Mutations in a minibinder directed at precorrin-2 dehydrogenase

The target is a bacterial precorrin-2 dehydrogenase: MKYYPIFLNVKDRPCLVAGGGQVGARKAKTLVSAGAWVTVVSPEFCDHLAEMPGIRKIQRCFDPKDLDQIFLVFAATGDTAVNRQIQNLARKARVLCNSADAPDQGDFILPAVMNRGDLICAVSTCGASPALARKIRMDLDQAYGPEYATFLVLMKAVREKLLASGHDPDGHKHIFRTMMERNLPGLVAANDMAAIDAVMQELLGSQFNVKELIPQ

The starting minibinder has 72 residues: VDEDEEDDEEDEQFLRAMMSRAARLLKQGNPEKAKKLVKEVRRYFKNYEDSDAIMELFDEFISDLGLEELLQ

Modelled complex:
Amino acid sequence: MKYYPIFLNVKDRPCLVAGGGQVGARKAKTLVSAGAWVTVVSPEFCDHLAEMPGIRKIQRCFDPKDLDQIFLVFAATGDTAVNRQIQNLARKARVLCNSADAPDQGDFILPAVMNRGDLICAVSTCGASPALARKIRMDLDQAYGPEYATFLVLMKAVREKLLASGHDPDGHKHIFRTMMERNLPGLVAANDMAAIDAVMQELLGSQFNVKELIPQ
Amino acid sequence: VDEDEEDDEEDEQFLRAMMSRAARLLKQGNPEKAKKLVKEVRRYFKNYEDSDAIMELFDEFISDLGLEELLQ
Repeated sequence: MKYYPIFLNVKDRPCLVAGGGQVGARKAKTLVSAGAWVTVVSPEFCDHLAEMPGIRKIQRCFDPKDLDQIFLVFAATGDTAVNRQIQNLARKARVLCNSADAPDQGDFILPAVMNRGDLICAVSTCGASPALARKIRMDLDQAYGPEYATFLVLMKAVREKLLASGHDPDGHKHIFRTMMERNLPGLVAANDMAAIDAVMQELLGSQFNVKELIPQ
Repeated sequence: VDEDEEDDEEDEQFLRAMMSRAARLLKQGNPEKAKKLVKEVRRYFKNYEDSDAIMELFDEFISDLGLEELLQ
């Protein structure tokens, strides 16, 4: 195994982006979307970064002290020598580092990602074929539509209600089996609220209100 | 190409994260910080070319999270 696959929790963790170009802007945006506290350091900022809310901007060149208390850094400057310096300093400070221009020299790589709420699929060919990784991710996008985000919300709600009513170690298998046998993902995709409600009543009884769990 | 669809998904995720942060700030008793953030997010997406879809989603979040007073 060339890489050890993990899902990294960056929520409320201090993360640094060194570089104010389009690559840096994309890294900052996706880190913020994952709930990180993001600082971007660069002498110049592209228009998207200059206007981006929810980040701290430092207008100057990278300084080694910028890594103090940082969990993760993207080295995304336009200068290969600066990016290499950041990698070396991050290693010494035990800060996770990815370099945009040399991703195989960092601590981690970024996969192709499909996201459906709490369903996350990450695809990597470890640099062998980025095009194949993207194709497989697109195939997953087609196989698992947006209805899977709602499906997981419903499954979680059912599990929470059953746990509150008593311990049942086999209840999770029954919940999943019933939902799949009734094609609940398909019912969500069709927005068939009456059929969804019937499945929920079968699992939980008549006291369930599906509309309280699915945003309109 | 499909690059525009990927950018739209990233922008929707970013918008969701920012509006959730604003709601959290309001719940924590920081209404002035929440107001500032919501106004900055609104300005950021209004400057987009073809901003109609993302601004409709912004309005949905304002309504869903009860943030209407932050816009005055």

All structures and binding outcomes here come from computational predictions of the complex, not from measurements.

The first variant changes binder Asp11 to Asn and Ala17 to Asn, both in helix 1, and is predicted to bind better. Asn11 replaces a salt bridge to target Lys29 with a hydrogen bond. Where Ala17 rested against target Ser33, the Asn17 amide bonds to the backbone of target Val32 and Ser33, plausibly satisfying exposed polar groups. The binder also shifts, so neither mutation can be credited alone. This variant becomes the parent sequence, on which further mutations are made.

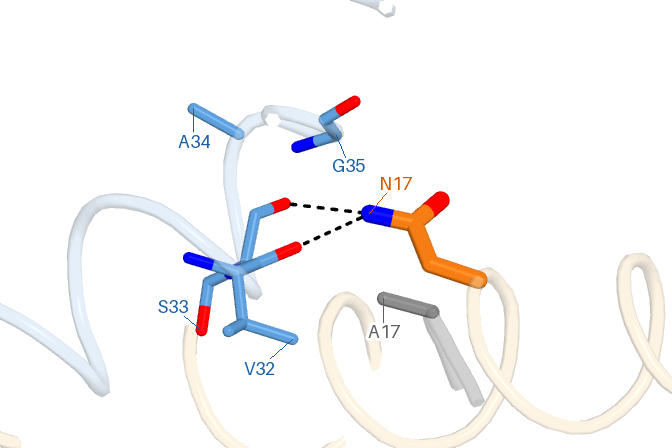
Ala17 to Asn, with the old side chain in gray, the new one in orange, and target Val32, Ser33, Ala34 and Gly35 in blue. Throughout, dashed lines are the polar contacts of just the one model drawn; only those that persist from model to model count as bonds in the text.

Glu3 to Phe with Arg21 to Val gives a far poorer predicted binder, which cannot be placed reliably on the target. Glu3 had no stable partner, whereas Arg21 bonded to the backbone of target Ala36 and Gly54 and lay against target Trp37. Valine lacks the reach and polar groups for this, a possible cause.

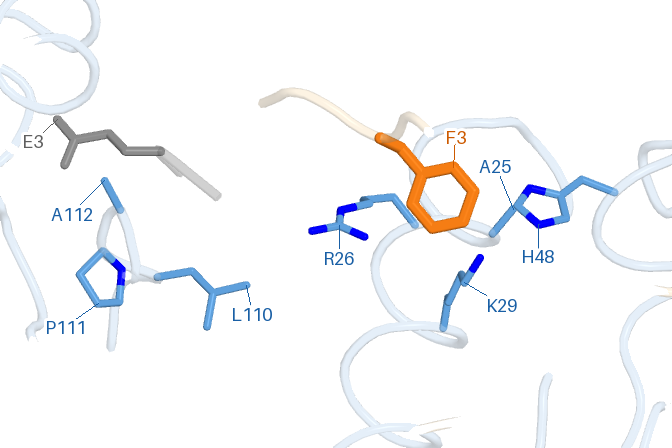
Glu3 to Phe, overlaid on the parent pose near target Arg26, Lys29 and Leu110.

Combining Asp2 to Thr, Glu6 to Tyr, Glu40 to Leu and Val41 to Trp is expected to reduce affinity greatly. No dependable binding mode emerges. Tyrosine cannot keep the Glu6 salt bridge to target Lys29, and tryptophan may be too bulky where Val41 met target Pro53.

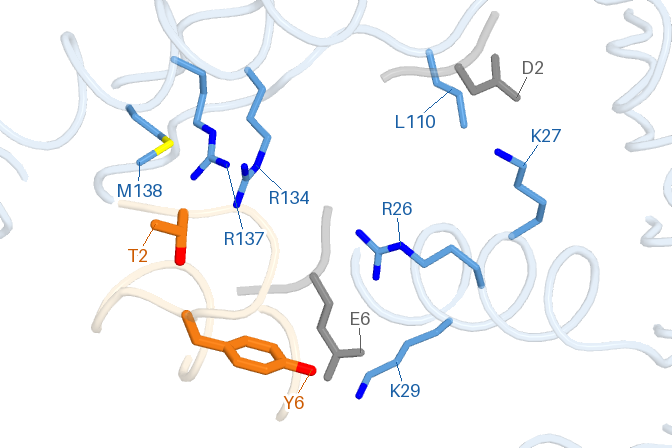
Glu6 to Tyr and Asp2 to Thr, overlaid on the parent pose near target Arg26, Lys27 and Lys29.

With Glu6 to Ala and Met19 to Leu, the modelled interaction gets much weaker, and the binder's placement is again uncertain. Met19 had no consistent contact, so suspicion falls on removing the polar side chain that engaged target Lys29.

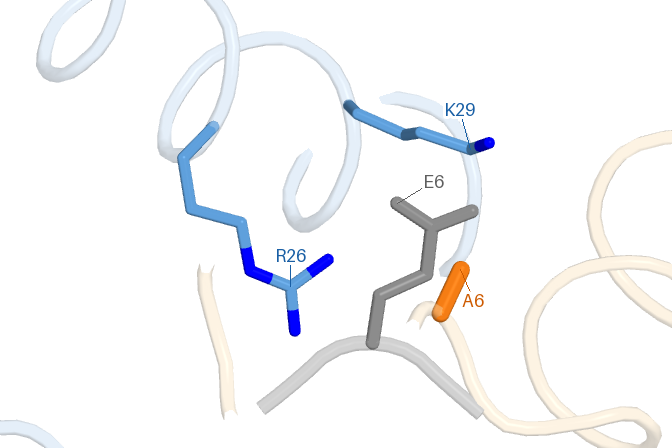
Glu6 to Ala, overlaid on the parent pose beside target Arg26 and Lys29.

Asp2 to His with Asp4 to Thr leaves predicted binding about the same. These aspartates, in the binder's N-terminal loop, only grazed target Lys27 and Arg26, so there was probably little to lose. His2 lies against target His48, and Thr4 finds no regular partner. The parent sequence is retained.

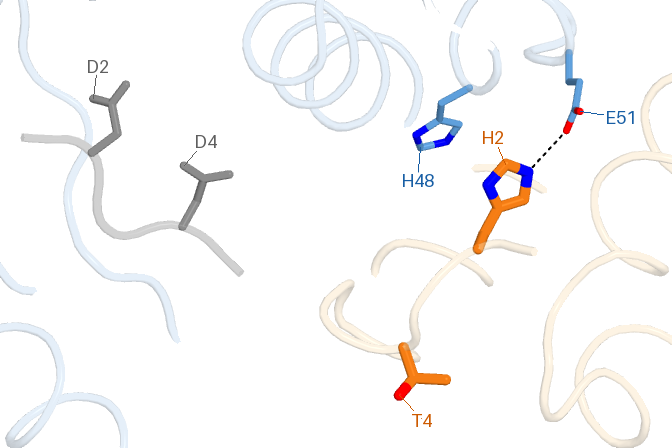
Asp2 to His and Asp4 to Thr, with target His48 and Glu51 and the parent overlaid on the new pose.

The variant with Glu3 to Arg and Glu5 to Leu is predicted to bind worse. In a shifted pose, the previously free position 3 bonds to target His48, while Leu5 gives up salt bridges to target Arg134 and Arg137. Making the loop less acidic probably suits that basic patch poorly.

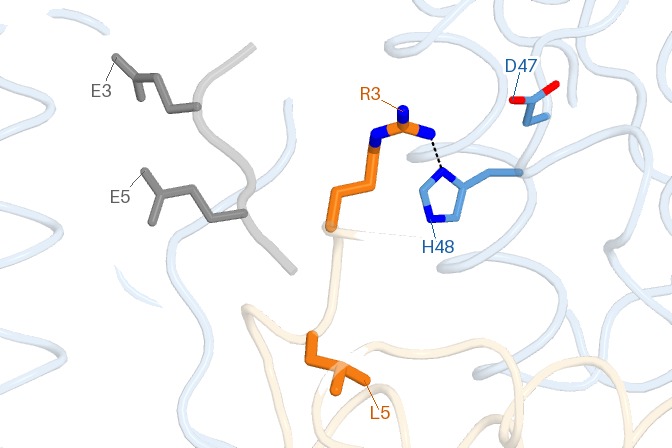
Glu3 to Arg and Glu5 to Leu, with target Asp47 and His48 and the parent overlaid on the new pose.

Asp7 to Asn with Asn47 to Lys is expected to enhance affinity. Asp7 had no lasting contact, but Asn7 bonds to the backbone of target Val113. In helix 2, the longer, positive Lys47 turns a marginal contact with target Glu51 into a salt bridge. Binder Glu3 also gains hydrogen bonds to target Ser124 and Thr125. Any of these may contribute, and both mutations are carried forward.

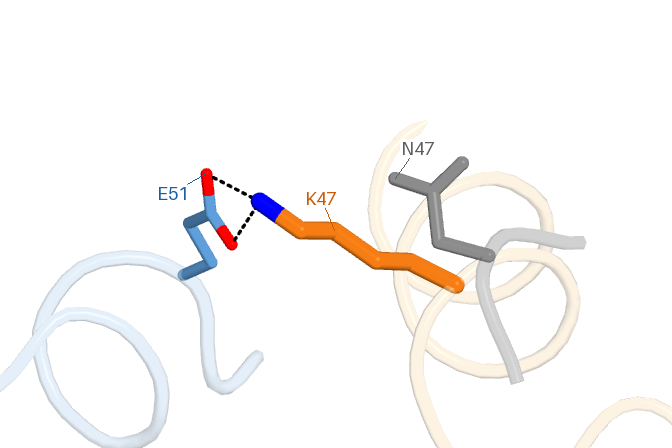
Asn47 to Lys beside target Glu51.

Phe14 to Val with Met18 to Val yields a poorer predicted binder. Both helix 1 side chains had covered target Val32 and Pro53. Val14 no longer reaches that proline, nor Val18 that valine, which suggests that the shorter pair covers this hydrophobic patch less well.

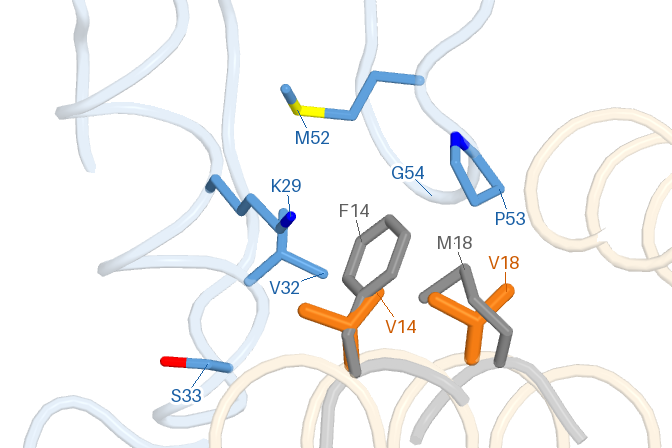
Phe14 to Val and Met18 to Val, facing target Val32, Ser33, Pro53 and Gly54.

Glu3 to Phe with Val41 to Leu makes the modelled interaction far weaker. Phe3 settles among target Pro111, Ala112, Pro130 and Ala133, but cannot make the glutamate's hydrogen bonds to target Ser124 and Thr125. Leu41 still meets target Pro53, while binder Phe14 and Met18 lose it. Either loss could outweigh the new packing.

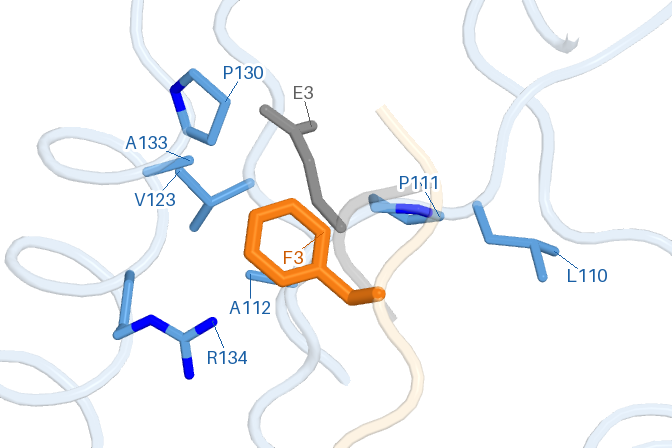
Glu3 to Phe among target Pro111, Ala112, Pro130, Ala133 and Arg134.

Val1 to Ser, Glu6 to Ser, Met18 to Val and Glu60 to Phe together give a better predicted binder. Ser6 keeps a polar link to target Lys29, now a hydrogen bond, so the salt bridge appears dispensable here. Position 1 stays peripheral, position 60 has no stable contact, and Val18 retains only target Gly54. These contacts do not explain the gain, though a loop rearrangement might: binder Asp2 now pairs its backbone with target Leu110 and Ala112. All four mutations enter the parent sequence.

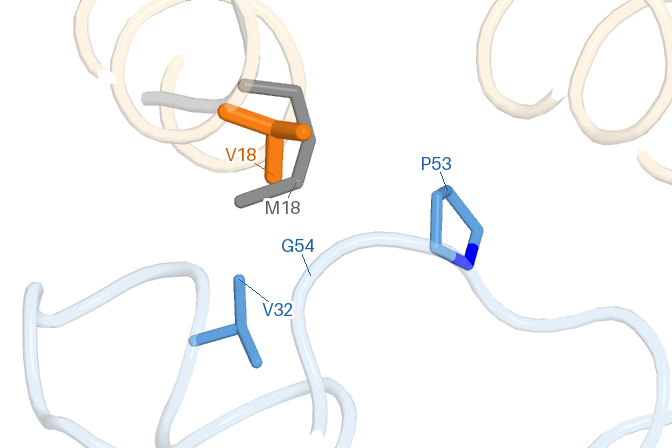
Met18 to Val near target Val32, Pro53 and Gly54.

With Asp2 to Glu and Glu56 to Lys, the modelled interaction gets stronger. Glu2 keeps the backbone pairing with target Ala112 and adds hydrogen bonds to target Ser124 and Thr125, while binder Asp4 gains one to the backbone of target Val113. Position 56, in helix 3, has no regular partner before or after. The extra reach of Glu2 is thus the likelier explanation, although it is not tested alone. Both mutations are kept.

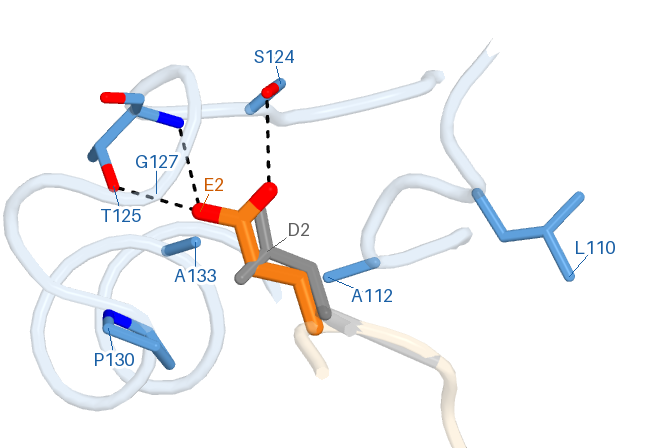
Asp2 to Glu beside target Ala112, Ser124, Thr125 and Pro130.

Phe14 to Leu with Lys47 to Phe is predicted to bind far worse. Leu14 still touches target Lys29, Val32 and Ser33 but falls short of target Met52 and Pro53. Phe47 forfeits the salt bridge to target Glu51 and finds no substitute. Both the ring's span and the charge pairing may matter.

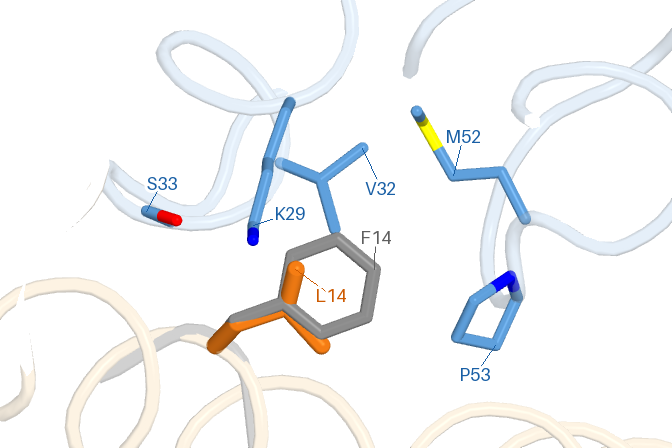
Phe14 to Leu facing target Lys29, Val32, Ser33, Met52 and Pro53.

Glu40 to Gln with Leu57 to Tyr leaves expected affinity essentially unchanged. Glu40 only brushed target Pro53, whereas Gln40 rests on it and bonds to the backbone of target Glu51 and Met52. Tyr57 newly reaches target Pro215, but binder Tyr48 loses a bond to the backbone of target His48. The added contacts bring no evident advantage, and neither mutation is kept.

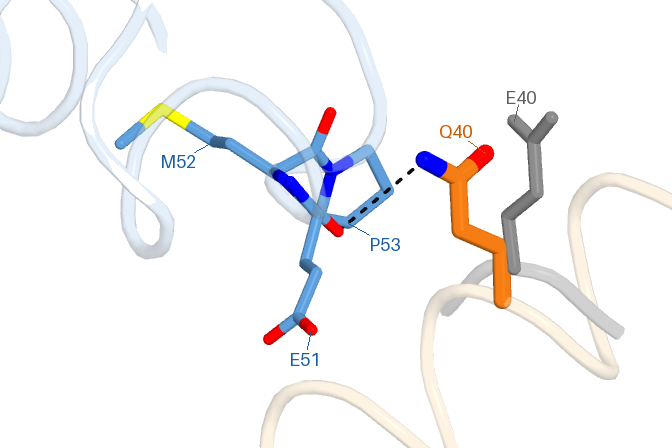
Glu40 to Gln beside target Glu51, Met52 and Pro53.

Asp4 to Glu, Glu5 to Tyr, Glu10 to Asn and Arg21 to Leu are together expected to reduce affinity. Glu4 adds a salt bridge to target Arg134, and Tyr5 lies against target Thr30 and Val113. However, Asn10 loses the salt bridge to target Arg26, and Leu21 cannot bond to the backbone of target Gly35, Ala36 and Gly54 as arginine did. The polar losses seem to dominate.

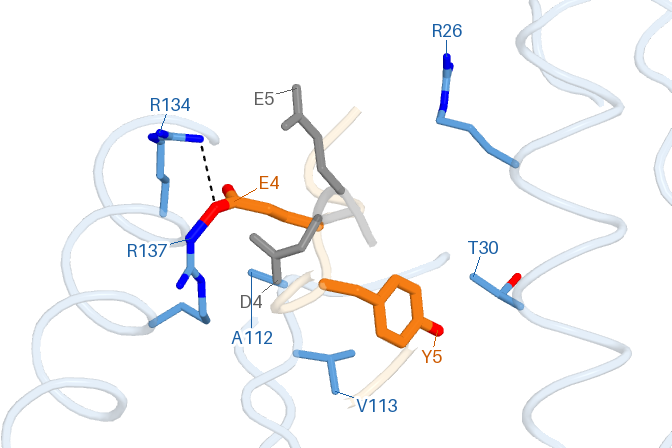
Asp4 to Glu and Glu5 to Tyr near target Thr30, Val113, Arg134 and Arg137.

A variant carrying Glu2 to Ile, Glu9 to Lys, Arg21 to Gln and Tyr48 to His is a poorer predicted binder. Nonpolar Ile2 leaves the site at target Ser124 and Thr125, and Gln21, though polar, merely skims target Gly54. His48 of the binder keeps a bond to target Glu51 but loses the tyrosine's bonds to the target backbone. Lys9 adds contact with target Gly117, apparently without compensating.

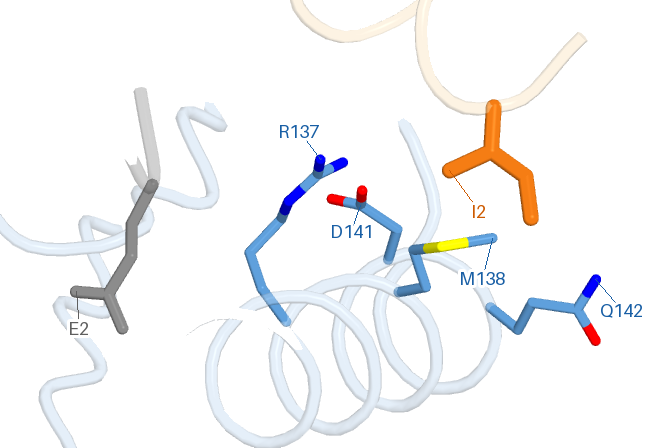
Glu2 to Ile near target Arg137, Met138 and Asp141, with the parent overlaid on the new pose.

Glu9 to Asp, Phe14 to Trp, Arg21 to Phe and Lys47 to Gln make the modelled interaction much weaker. With no trustworthy complex, the new contacts are unknown. The mutations remove the arginine that bonded to the target backbone and the charge facing target Glu51, and tryptophan may fit poorly between target Val32 and Pro53.

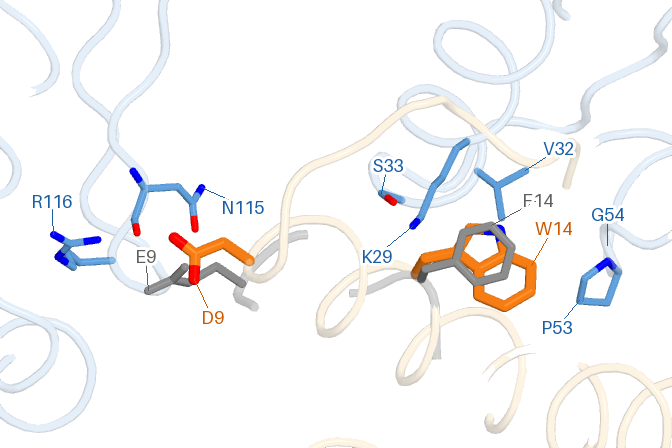
Phe14 to Trp and Glu9 to Asp, overlaid on the parent pose near target Val32, Pro53 and Asn115.

The combination of Ser6 to Trp, Gln13 to Tyr, Phe14 to Ile and Arg21 to Met is predicted to bind far worse. Trp6 leans on target Lys29 without the serine's hydrogen bonds, while Tyr13 preserves contact with target Ser33. Ile14 misses target Met52 and Pro53, and Met21 loses the arginine's hold on the target backbone. These last two losses recur from earlier variants, which strengthens the case that they matter.

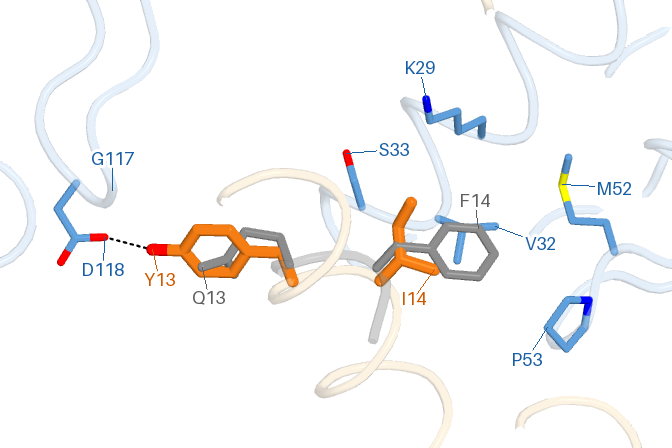
Phe14 to Ile and Gln13 to Tyr near target Val32, Ser33, Met52 and Pro53.

Ser1 to Met, Asp4 to Tyr, Glu9 to Asp and Val18 to Ile are expected to reduce affinity. Met1 drops a backbone bond to target Arg134, and Tyr4 trades the salt bridge to target Arg137 for contact with target Thr30, Leu110 and Val113. Asp9 adds a bond to target Gly117, and position 18 moves from target Gly54 to Val32. Binder Glu2 loses its bonds to target Ala112 and Ser124, so a displaced loop may be responsible.

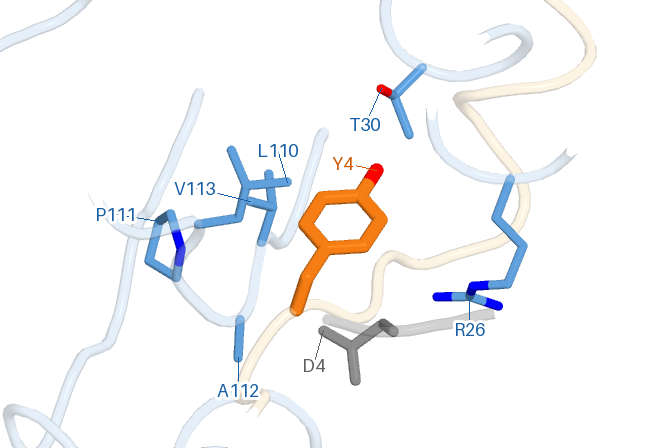
Asp4 to Tyr near target Thr30, Leu110 and Val113, with the parent overlaid on the new pose.

The best design overall is the variant that introduced Glu2 and Lys56, and it also carries Ser1, Ser6, Asn7, Asn11, Asn17, Val18, Lys47 and Phe60. Its interface is modelled with confidence, and it is predicted to bind far better than the starting minibinder.

Its sequence is: SEEDESNDEENEQFLRNVMSRAARLLKQGNPEKAKKLVKEVRRYFKKYEDSDAIMKLFDFFISDLGLEELLQ

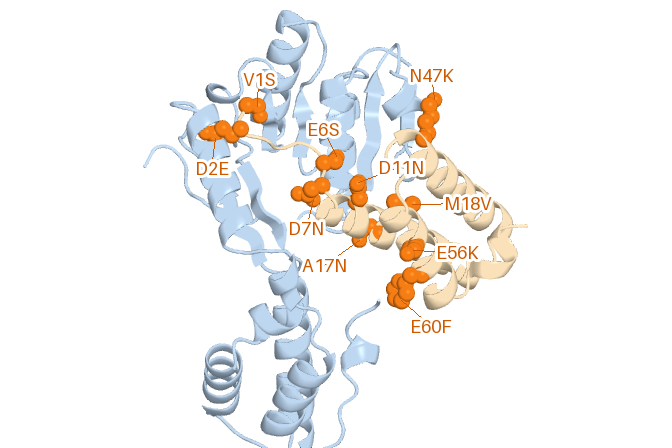
The final complex, with the target in pale blue, the binder in pale orange and side chains that differ from the start as orange spheres.

The predictions favor a binder with a polar, largely acidic N-terminal loop. Glu2 reaches target Ser124 and Thr125 while pairing its backbone with target Ala112, and Glu3 and Asp4 meet target Lys27 and Arg137. Hydrogen-bonding side chains at binder positions 6 and 11 suit target Lys29 and need not be charged. Along helix 1, the favored residues are Glu10 opposite target Arg26, Phe14 spanning target Val32, Met52 and Pro53, and Asn17 and Arg21 bonding to exposed target backbone. Helix 2 supplies a compact Val41 against target Pro53, aromatic Tyr44 and Tyr48 around target His48, and a positive Lys47 opposite target Glu51.

The predictions disfavor variants that put bulky hydrophobic residues in place of the loop's acids, remove the charge of Lys47, or replace Phe14 or Arg21. Because every variant combines mutations, these preferences remain inferences, best supported at binder positions 14 and 21, where every replacement tried accompanies weaker predicted binding.